# Side-chain changes in a nanobody against a DUF4279 protein

The target is a DUF4279 domain-containing protein from Caryophanon tenue.

Target sequence: MAQTTLYAYLQFRGNDDFPLEVVTERLGIEPTTTWKVGDRVREIMPLERFYTSWEYKVAKRETRYVEDVLQPIYDLFSTKATMICALKEELQMDVHIALVMEVEQGDMPGFEVTAAYSQFLSSIGASLDVDMYIYPFEEREMDA

Starting nanobody, numbered sequentially rather than by an antibody scheme: EVQLVESGGGLVQAGGSLRLSCVASGIGARLGFAAWYRQPPGNERDWVATIDRRYTKYADSVKGRFTVSRDNAKNTLYLQMNSLEPEDTATYYCWDYDTDIWGQGTLVTVSS

Backbone model:
């Protein structure tokens, strides 16, 4: 009974160690996840983060409507475009928004980038990156 | 229940190419943040490449010769290996961040 799910996030990222607390303080928005370049990804394997990240994620939802996960990002960040642009320049970081689709049972979401969302993306110089995972995947030996 | 299976390894002459695949099955293994590692015979496991959605990073020793890519429709991570050198001989493993699972490995032997 798996259902199509979506989630989305806004991420500031930089190659260098930038002060994550400055982003939080200036925006007045708490991130859902942060890391610094050089942080260990897992304790038992030698993999380190290769960039610094400040992320606000809209948690996964069972929906086919992309606005259910994109609108909360718009609501929080669209009035902060001037500050976001200042932060990007001061901290030498980029911003993007990611939309992740996990499609079940062929139940494909419709997808429209509204004029308002396009203006928002442009106002903060952000890309919208869409990842689609279409289930079921090919199975090795466990498919039967 | 979640498994990663590497394939595509084999014997190849120096200067040749191979394409490795890592196929994920089971709930949660998306390979969106994933890595390739290799273990040369008698040595420790070394990092080769990482993919984090559309961003990639490579070990200096493979930069320009290896390319990681992902096919979301098949839940498969690829490692294209070009201009292979004997020093690339190793068992190659993939790793998925969301599940913290390794595959069983695929052996690549590069003869001179």
């Amino acid at each position: 009974m798996a259902q199509t799910t979506l989630y989305a996030y806004l991420q500031f990222r930089g190659n260098d160690d930038f002060p994550l607390e400055v982003v939080t303080e200036r925006l007045g928005i708490e991130p859902t996840t942060t890391w610094k370049v050089g942080d260990r990804v897992r304790e038992i394997m030698p993999l380190e983060r290769f960039y610094t990240s400040w992320e606000y994620k809209v948690a996964k939802r069972e929906t086919r409507y992309v606005e259910d996960v994109l609108q909360p990002i718009y609501d929080l960040f669209s009035t902060k475009a001037t500050m976001i642009c200042a932060l990007k320049e001061e901290l030498q970081m980029d911003v993007h928004i990611a939309l992740v689709m996990e499609v079940e049972q062929g139940d494909m979401p419709g997808f429209e980038v509204t004029a308002a969302y396009s203006q928002f993306l442009s106002s903060i110089g952000a890309s919208l990156d869409v990842d689609m995972y279409i289930y079921p995947f090919e199975e090795r030996e466990m498919d039967a | 229940e979640v498994q990663l299976v590497e394939s595509g390894g084999g014997l190849v002459q120096a200067g040749g190419s191979l394409r490795l695949s890592c196929v994920a099955s089971g709930i949660g293994a998306r390979l969106g943040f994933a890595a390739w590692y290799r273990q040369p015979p008698g040595n420790e496991r070394d990092w080769v490449a990482t993919i984090d959605r559309r961003y990639t990073k490579y070990a200096d020793s493979v930069k320009g010769r290896f390319t990681v890519s992902r096919d979301n429709a098949k839940n498969t991570l690829y490692l294209q290996m070009n201009s292979l050198e004997p020093e690339d001989t190793a068992t190659y493993y993939c790793w998925d961040y969301d599940t913290d699972i390794w595959g069983q490995g695929t052996l690549v032997t590069v003869s001179s």

Nothing here comes from measurement: all structures and effects on binding are predictions.

Candidate 1. T56N probably leaves the binder holding the target about as tightly as before. Thr56, in CDR2, only grazes the target's Phe50, and asparagine does the same. Exchanging small polar side chains at the edge of the interface seems to matter little, and the starting sequence remains the working design.

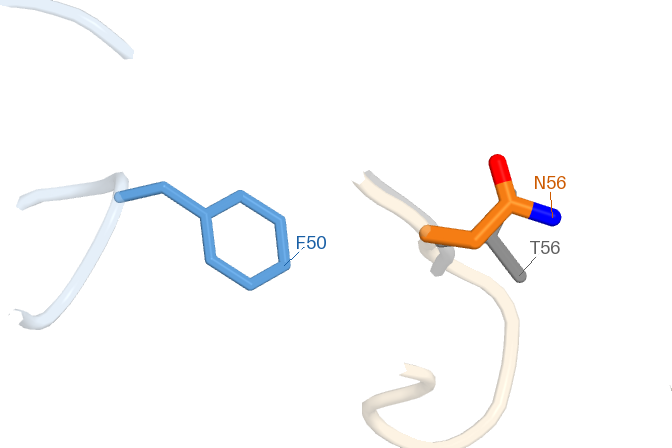
T56N beside target Phe50, with the old side chain gray, the new one orange and target residues blue, as in all the close-ups. In every panel, a dashed line is a polar contact in that particular model; a bond that most other predictions lack is treated as absent in the text.

Candidate 2. With Y55K and T56M in place in CDR2, predicted binding rises. Tyr55 lay against target Arg13 and Phe50, whereas Lys55 lies against Phe50 and Tyr51; Met56 still only brushes Phe50. The binder also shifts on the target. Its Asp52 gains a salt bridge to target Arg49, and its Arg53 trades salt bridges with target Asp129 and Asp131 for one with Glu55. The benefit may come from this resettling, and neither change can be credited alone. Both enter the working design.

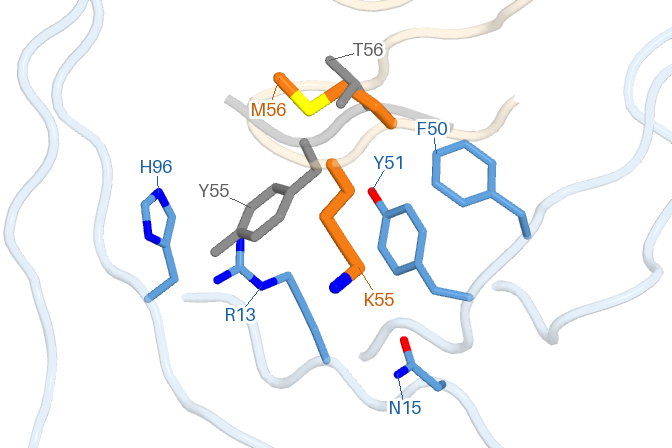
Y55K and T56M with target Arg13, Phe50 and Tyr51.

Candidate 3. The change is R53D, in CDR2, and predicted affinity worsens. Arg53 reaches the target's strands, resting on Tyr9, hydrogen bonding to Gln11 and pairing with Glu55. Aspartate instead finds a salt bridge to Arg13 and a hydrogen bond to His96, but sits near the target's Asp129 and Asp131. Lost reach and repulsion between acids plausibly outweigh the new bonds. Arg53 stays.

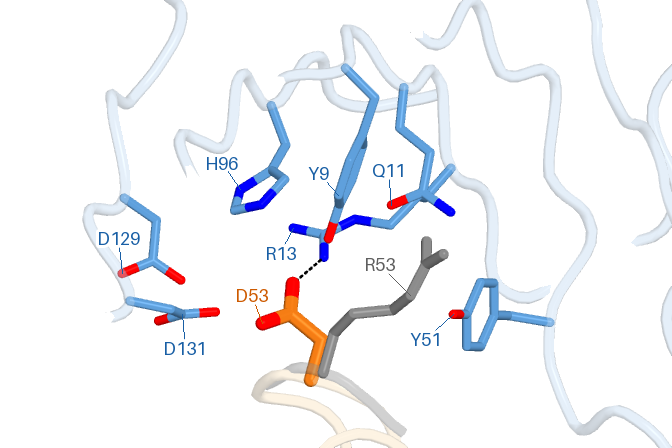
R53D among target Tyr9, Gln11, Arg13, His96, Asp129 and Asp131.

Candidate 4. In the prediction, the R53D and M56T variant looks like a far worse binder than the working design. Asp53 again pairs with target Arg13 at the expense of Tyr9, Gln11 and Glu55, and the binder's Arg30, in CDR1, stops packing on target Tyr7. The drop exceeds that for R53D alone, hinting that Met56 helps, although its marginal contact with target Phe50, like threonine's, does not show how. Neither change is kept.

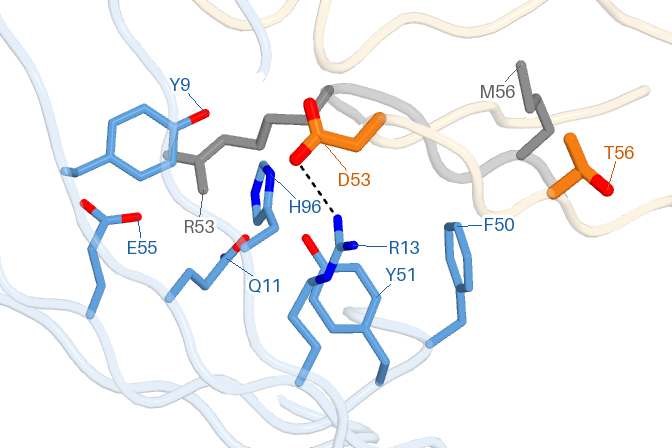
R53D and M56T with target Tyr9, Gln11, Arg13, Phe50 and Glu55.

Candidate 5. Against the working design, F33W with R53L is predicted to make a much poorer binder. Phe33, in CDR1, normally nestles against Val41, Leu47 and Arg49 of a target loop. Tryptophan may be too bulky there, and leucine cannot make the polar bonds of Arg53. The complex cannot be modelled reliably, however, so both explanations are conjecture. The pair is discarded.

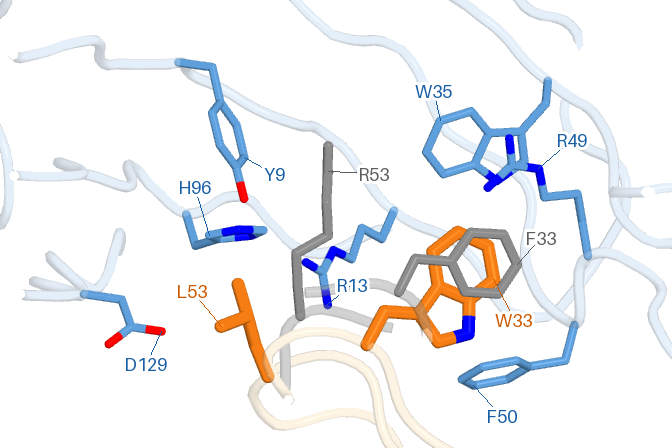
F33W and R53L near target Tyr9, Trp35, Arg49 and Phe50.

Candidate 6. For D52E with R54E, both in CDR2, computed binding is lower. Glu52 keeps aspartate's salt bridge to target Arg49 and its packing on Phe50 and Tyr51, and adds contact with Trp35, but lacks the hydrogen bond to Tyr51. Arg54 paired with target Asp129; Glu54 pairs with Arg13 and touches His96 while placing a negative charge near Asp129. Either that repulsion or the longer acid at 52 could be responsible. The working design stands.

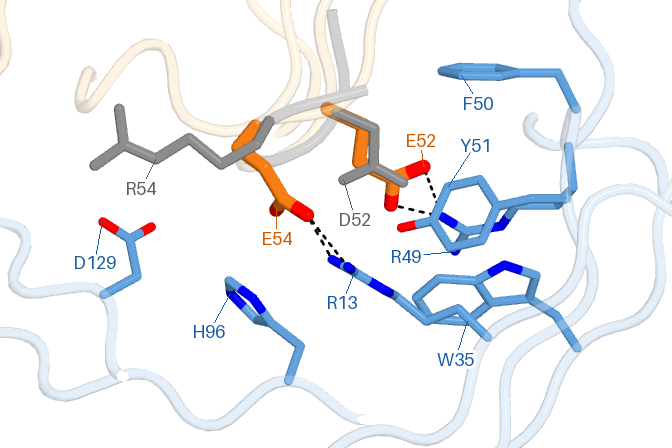
D52E and R54E with target Arg13, Trp35, Arg49, Tyr51 and Asp129.

Candidate 7. F33L and R53D probably leave the binder holding the target far less tightly. Where Phe33 packed on target Val41, Leu47 and Arg49, the smaller leucine only skims Val41 and Arg49. Asp53 once more pairs with Arg13 but lies near Asp129 and Asp131. Since this is worse than R53D alone, the aromatic ring likely fills space that leucine cannot. Both changes are dropped.

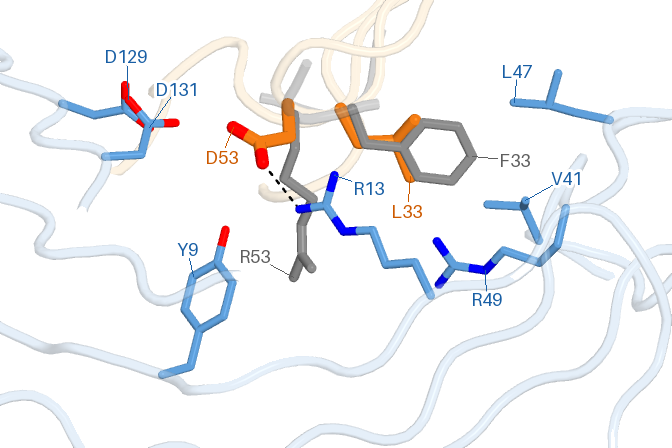
F33L and R53D with target Arg13, Val41, Leu47, Arg49, Asp129 and Asp131.

Candidate 8. With G28R in place in CDR1, predicted binding stays roughly level. Glycine has no lasting contact, while arginine pairs with target Glu104 and leans on Tyr135. Meanwhile the binder's Arg30 loses its salt bridge to target Glu102, so gain and loss may cancel. Gly28 is retained.

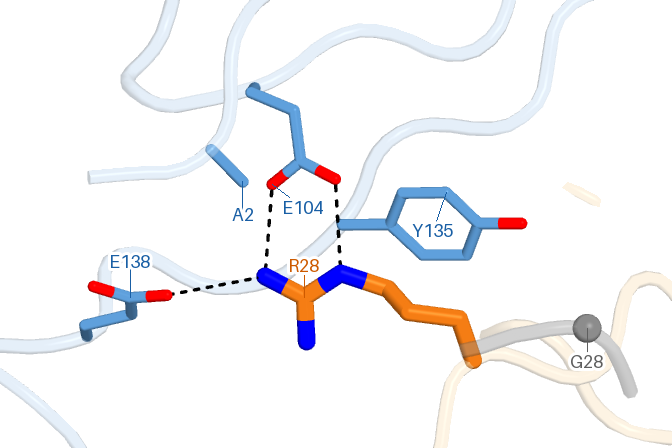
G28R near target Glu104, Tyr135 and Glu138.

Candidate 9. Next comes D52M, and predicted affinity worsens sharply. Asp52 pairs with target Arg49, hydrogen bonds to Tyr51 and packs on Phe50 and Tyr51. Uncharged methionine is a poor substitute for those polar bonds, and no trustworthy arrangement of the complex emerges. As this change comes alone, it suggests that Asp52 anchors CDR2 to the target loop. Aspartate stays.

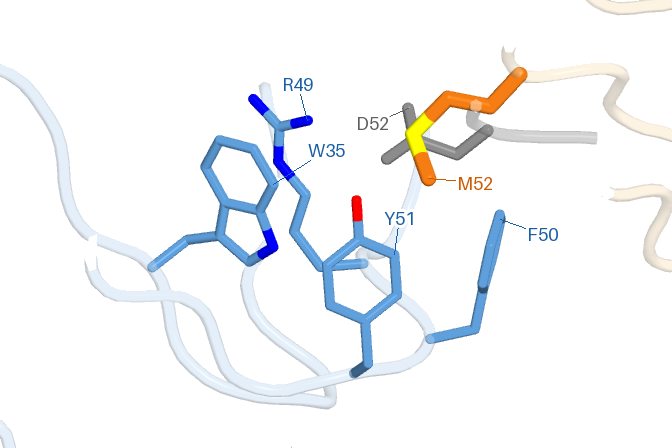
D52M with target Trp35, Arg49, Phe50 and Tyr51.

Candidate 10. The G32M and K55R variant looks, by computation, like neither a better nor a worse binder than the working design. Gly32 in CDR1 scarcely meets target Tyr133, whereas methionine packs on it and on Val100. Arg55 keeps lysine's contacts with target Phe50 and Tyr51 and adds a hydrogen bond to Asn15 and a salt bridge to Asp94, but approaches the positive Arg13. Repulsion may offset the additions, and neither change is adopted.

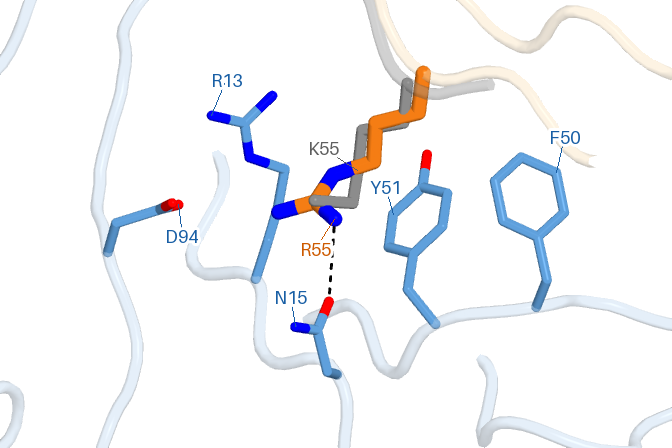
K55R among target Arg13, Asn15, Phe50, Tyr51 and Asp94.

Candidate 11. Against the working design, R54N with Y97R is predicted to make a better binder. Asn54 gives up arginine's salt bridge to target Asp129 and hydrogen bonds to Arg13. In CDR3, Arg97 packs on target Val41 as tyrosine did, despite the nearby positive Arg49. In the framework, the binder's Tyr37 switches from packing on target Met45 to hydrogen bonding with its backbone, and the binder's Arg45 now rests on that methionine. A better fit along this loop may explain the gain, but the two changes cannot be separated. Both are carried forward.

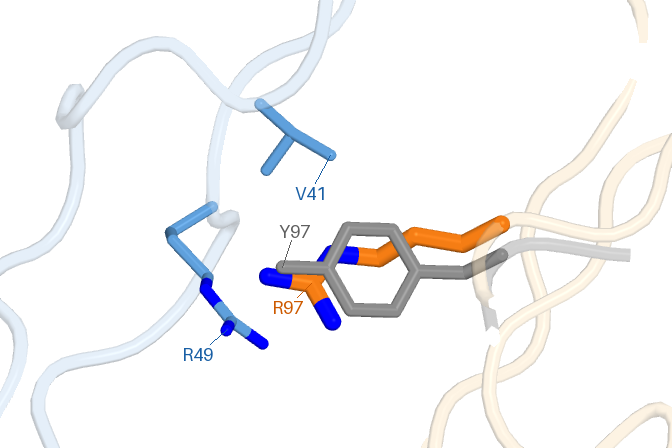
Y97R beside target Val41 and Arg49.

Candidate 12. For R53K with D100P, computed binding is much lower. Lys53 still rests on target Tyr9 but misses Gln11 and Glu55, suggesting that positive charge cannot stand in for arginine's broad hydrogen-bonding tip. In CDR3, proline removes the salt bridge from Asp100 to target Arg42, and the binder's Tyr37 and Arg45 lose their new contacts with target Met45. Either change could account for the fall, and neither is kept.

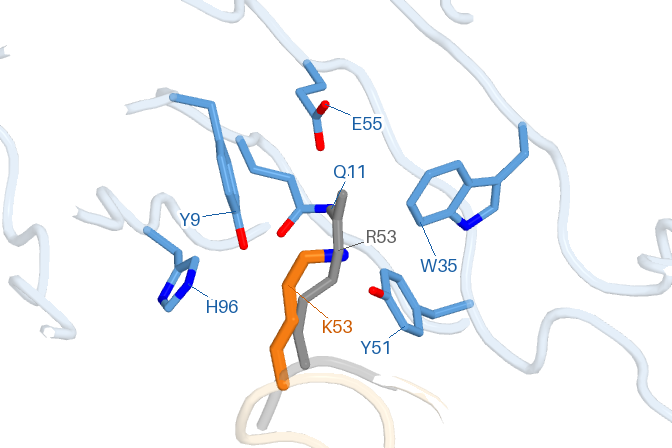
R53K with target Tyr9, Gln11 and Glu55.

Candidate 13. G28R, now on the updated working design, probably leaves the binder holding the target about as tightly. Unlike glycine, Arg28 packs on target Glu104 and Tyr135 and pairs with Glu104 and Glu138. This time the binder's Arg30 keeps its salt bridge, so the earlier trade-off cannot be the whole explanation. Exposed salt bridges may barely repay the cost of displacing water. Gly28 remains.

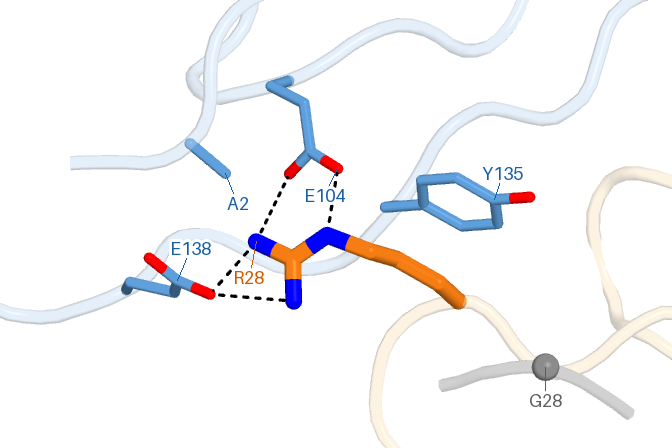
G28R near target Glu104, Tyr135 and Glu138, with the old binder laid onto the new pose.

Candidate 14. With T50V in place in CDR2, predicted binding rises. Threonine packs on target Phe50, and valine packs on both Phe50 and Leu47. The binder's Tyr37 also regains its packing on target Met45. Valine has nearly the same shape as threonine, with a methyl group in place of the hydroxyl, which likely suits these nonpolar neighbors better. Val50 joins the working design.

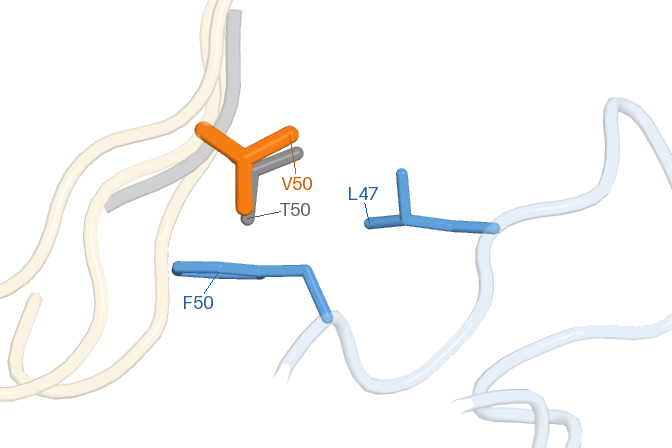
T50V against target Leu47 and Phe50.

Candidate 15. The change is A29V, in CDR1, and predicted affinity is essentially maintained. Neither alanine nor valine makes lasting contact with the target, so the extra nonpolar bulk apparently has nothing to pack against. Ala29 stays.

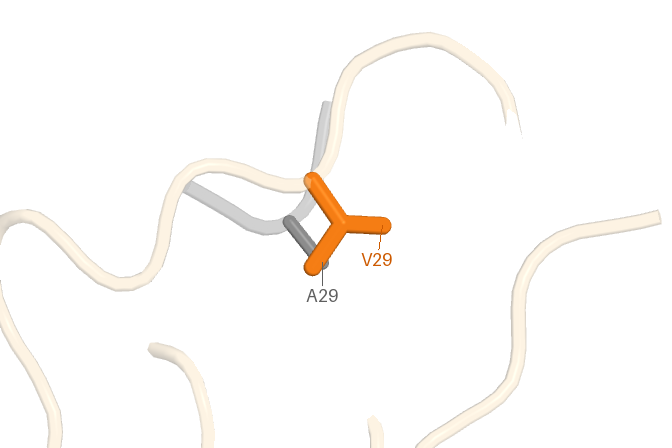
A29V, with no target residue close enough to be drawn.

Candidate 16. The D52E and R53E variant looks like a far worse binder than the working design in the prediction. Glu52 preserves aspartate's contacts, this time including the hydrogen bond to target Tyr51, and also touches Trp35. Glu53 hydrogen bonds to target Tyr9 but loses arginine's packing there and its bonds to Gln11 and Glu55. Given candidate 3, the charge reversal is the likelier cause, though Glu52 may contribute. Both changes are set aside.

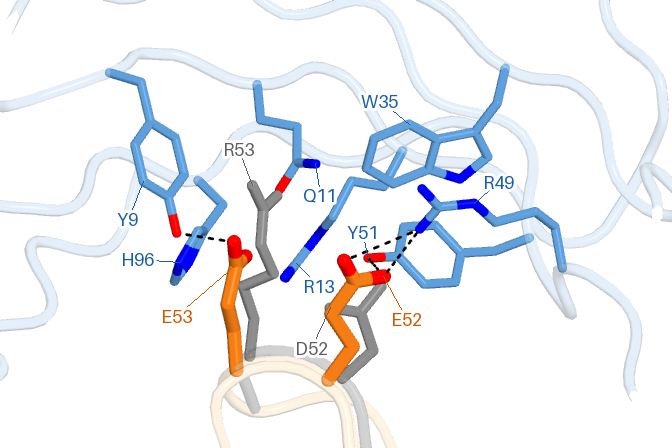
D52E and R53E with target Tyr9, Gln11, Trp35, Arg49 and Tyr51.

Candidate 17. Against the working design, K55Y with R97Y, which restores both starting tyrosines, is predicted to make a much poorer binder. Tyr55 packs on target Arg13, Phe50 and Tyr51 as lysine now does, and replaces repulsion from Arg13 with a hydrogen bond. Tyr97 keeps target Val41, adds packing and a backbone hydrogen bond at Arg42, and hydrogen bonds to Arg49. These local contacts look favorable and do not explain the result. Elsewhere, the binder's Tyr37 loses its bond to the backbone of target Met45, and its Trp102 leaves Arg42, which may matter more. Lys55 and Arg97 stay.

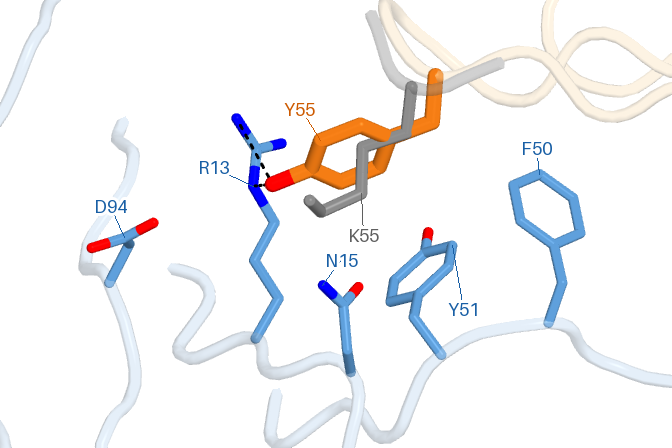
K55Y with target Arg13, Phe50 and Tyr51.

The best design overall is candidate 14, carrying T50V, R54N, Y55K, T56M and Y97R. It is predicted to bind far better than the start, with a confidently modelled interface.

Final sequence: EVQLVESGGGLVQAGGSLRLSCVASGIGARLGFAAWYRQPPGNERDWVAVIDRNKMKYADSVKGRFTVSRDNAKNTLYLQMNSLEPEDTATYYCWDRDTDIWGQGTLVTVSS

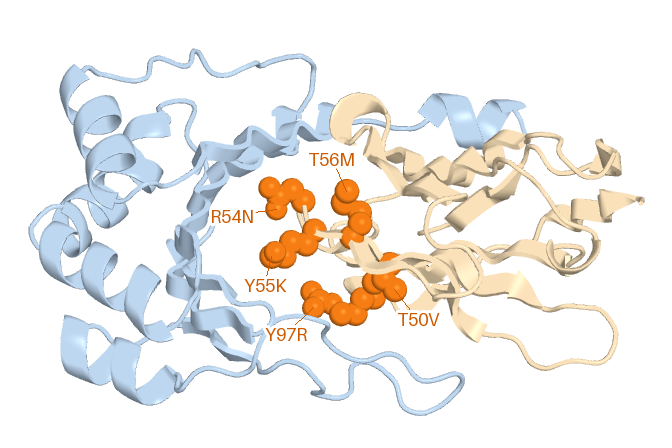
The whole final complex, with the target pale blue, the binder pale orange and side chains that differ from the start as orange spheres.

The predictions favor a binder that covers the target's loop from Val41 to Tyr51 with close-fitting nonpolar side chains: phenylalanine at 33 and valine at 50, supported by Tyr37, Trp47, Trp95 and Trp102. They also favor precise polar anchors in CDR2, with a short acid at 52 for target Arg49 and Tyr51, and arginine at 53 for target Tyr9, Gln11 and Glu55. The binder's Arg30 and Asp100 pair with target Glu102 and Arg42 respectively, although neither is tested alone. Asn54, Lys55, Met56 and Arg97 are favored in combination, with their individual shares uncertain.

The models argue against removing the charge at binder position 52, replacing Arg53, resizing Phe33, bringing acids close to target Asp129 and Asp131, or restoring tyrosine at both 55 and 97. Larger side chains at binder positions 28 and 29 bring no clear predicted gain, so fit at the center of this interface appears to count for more than additions at its rim.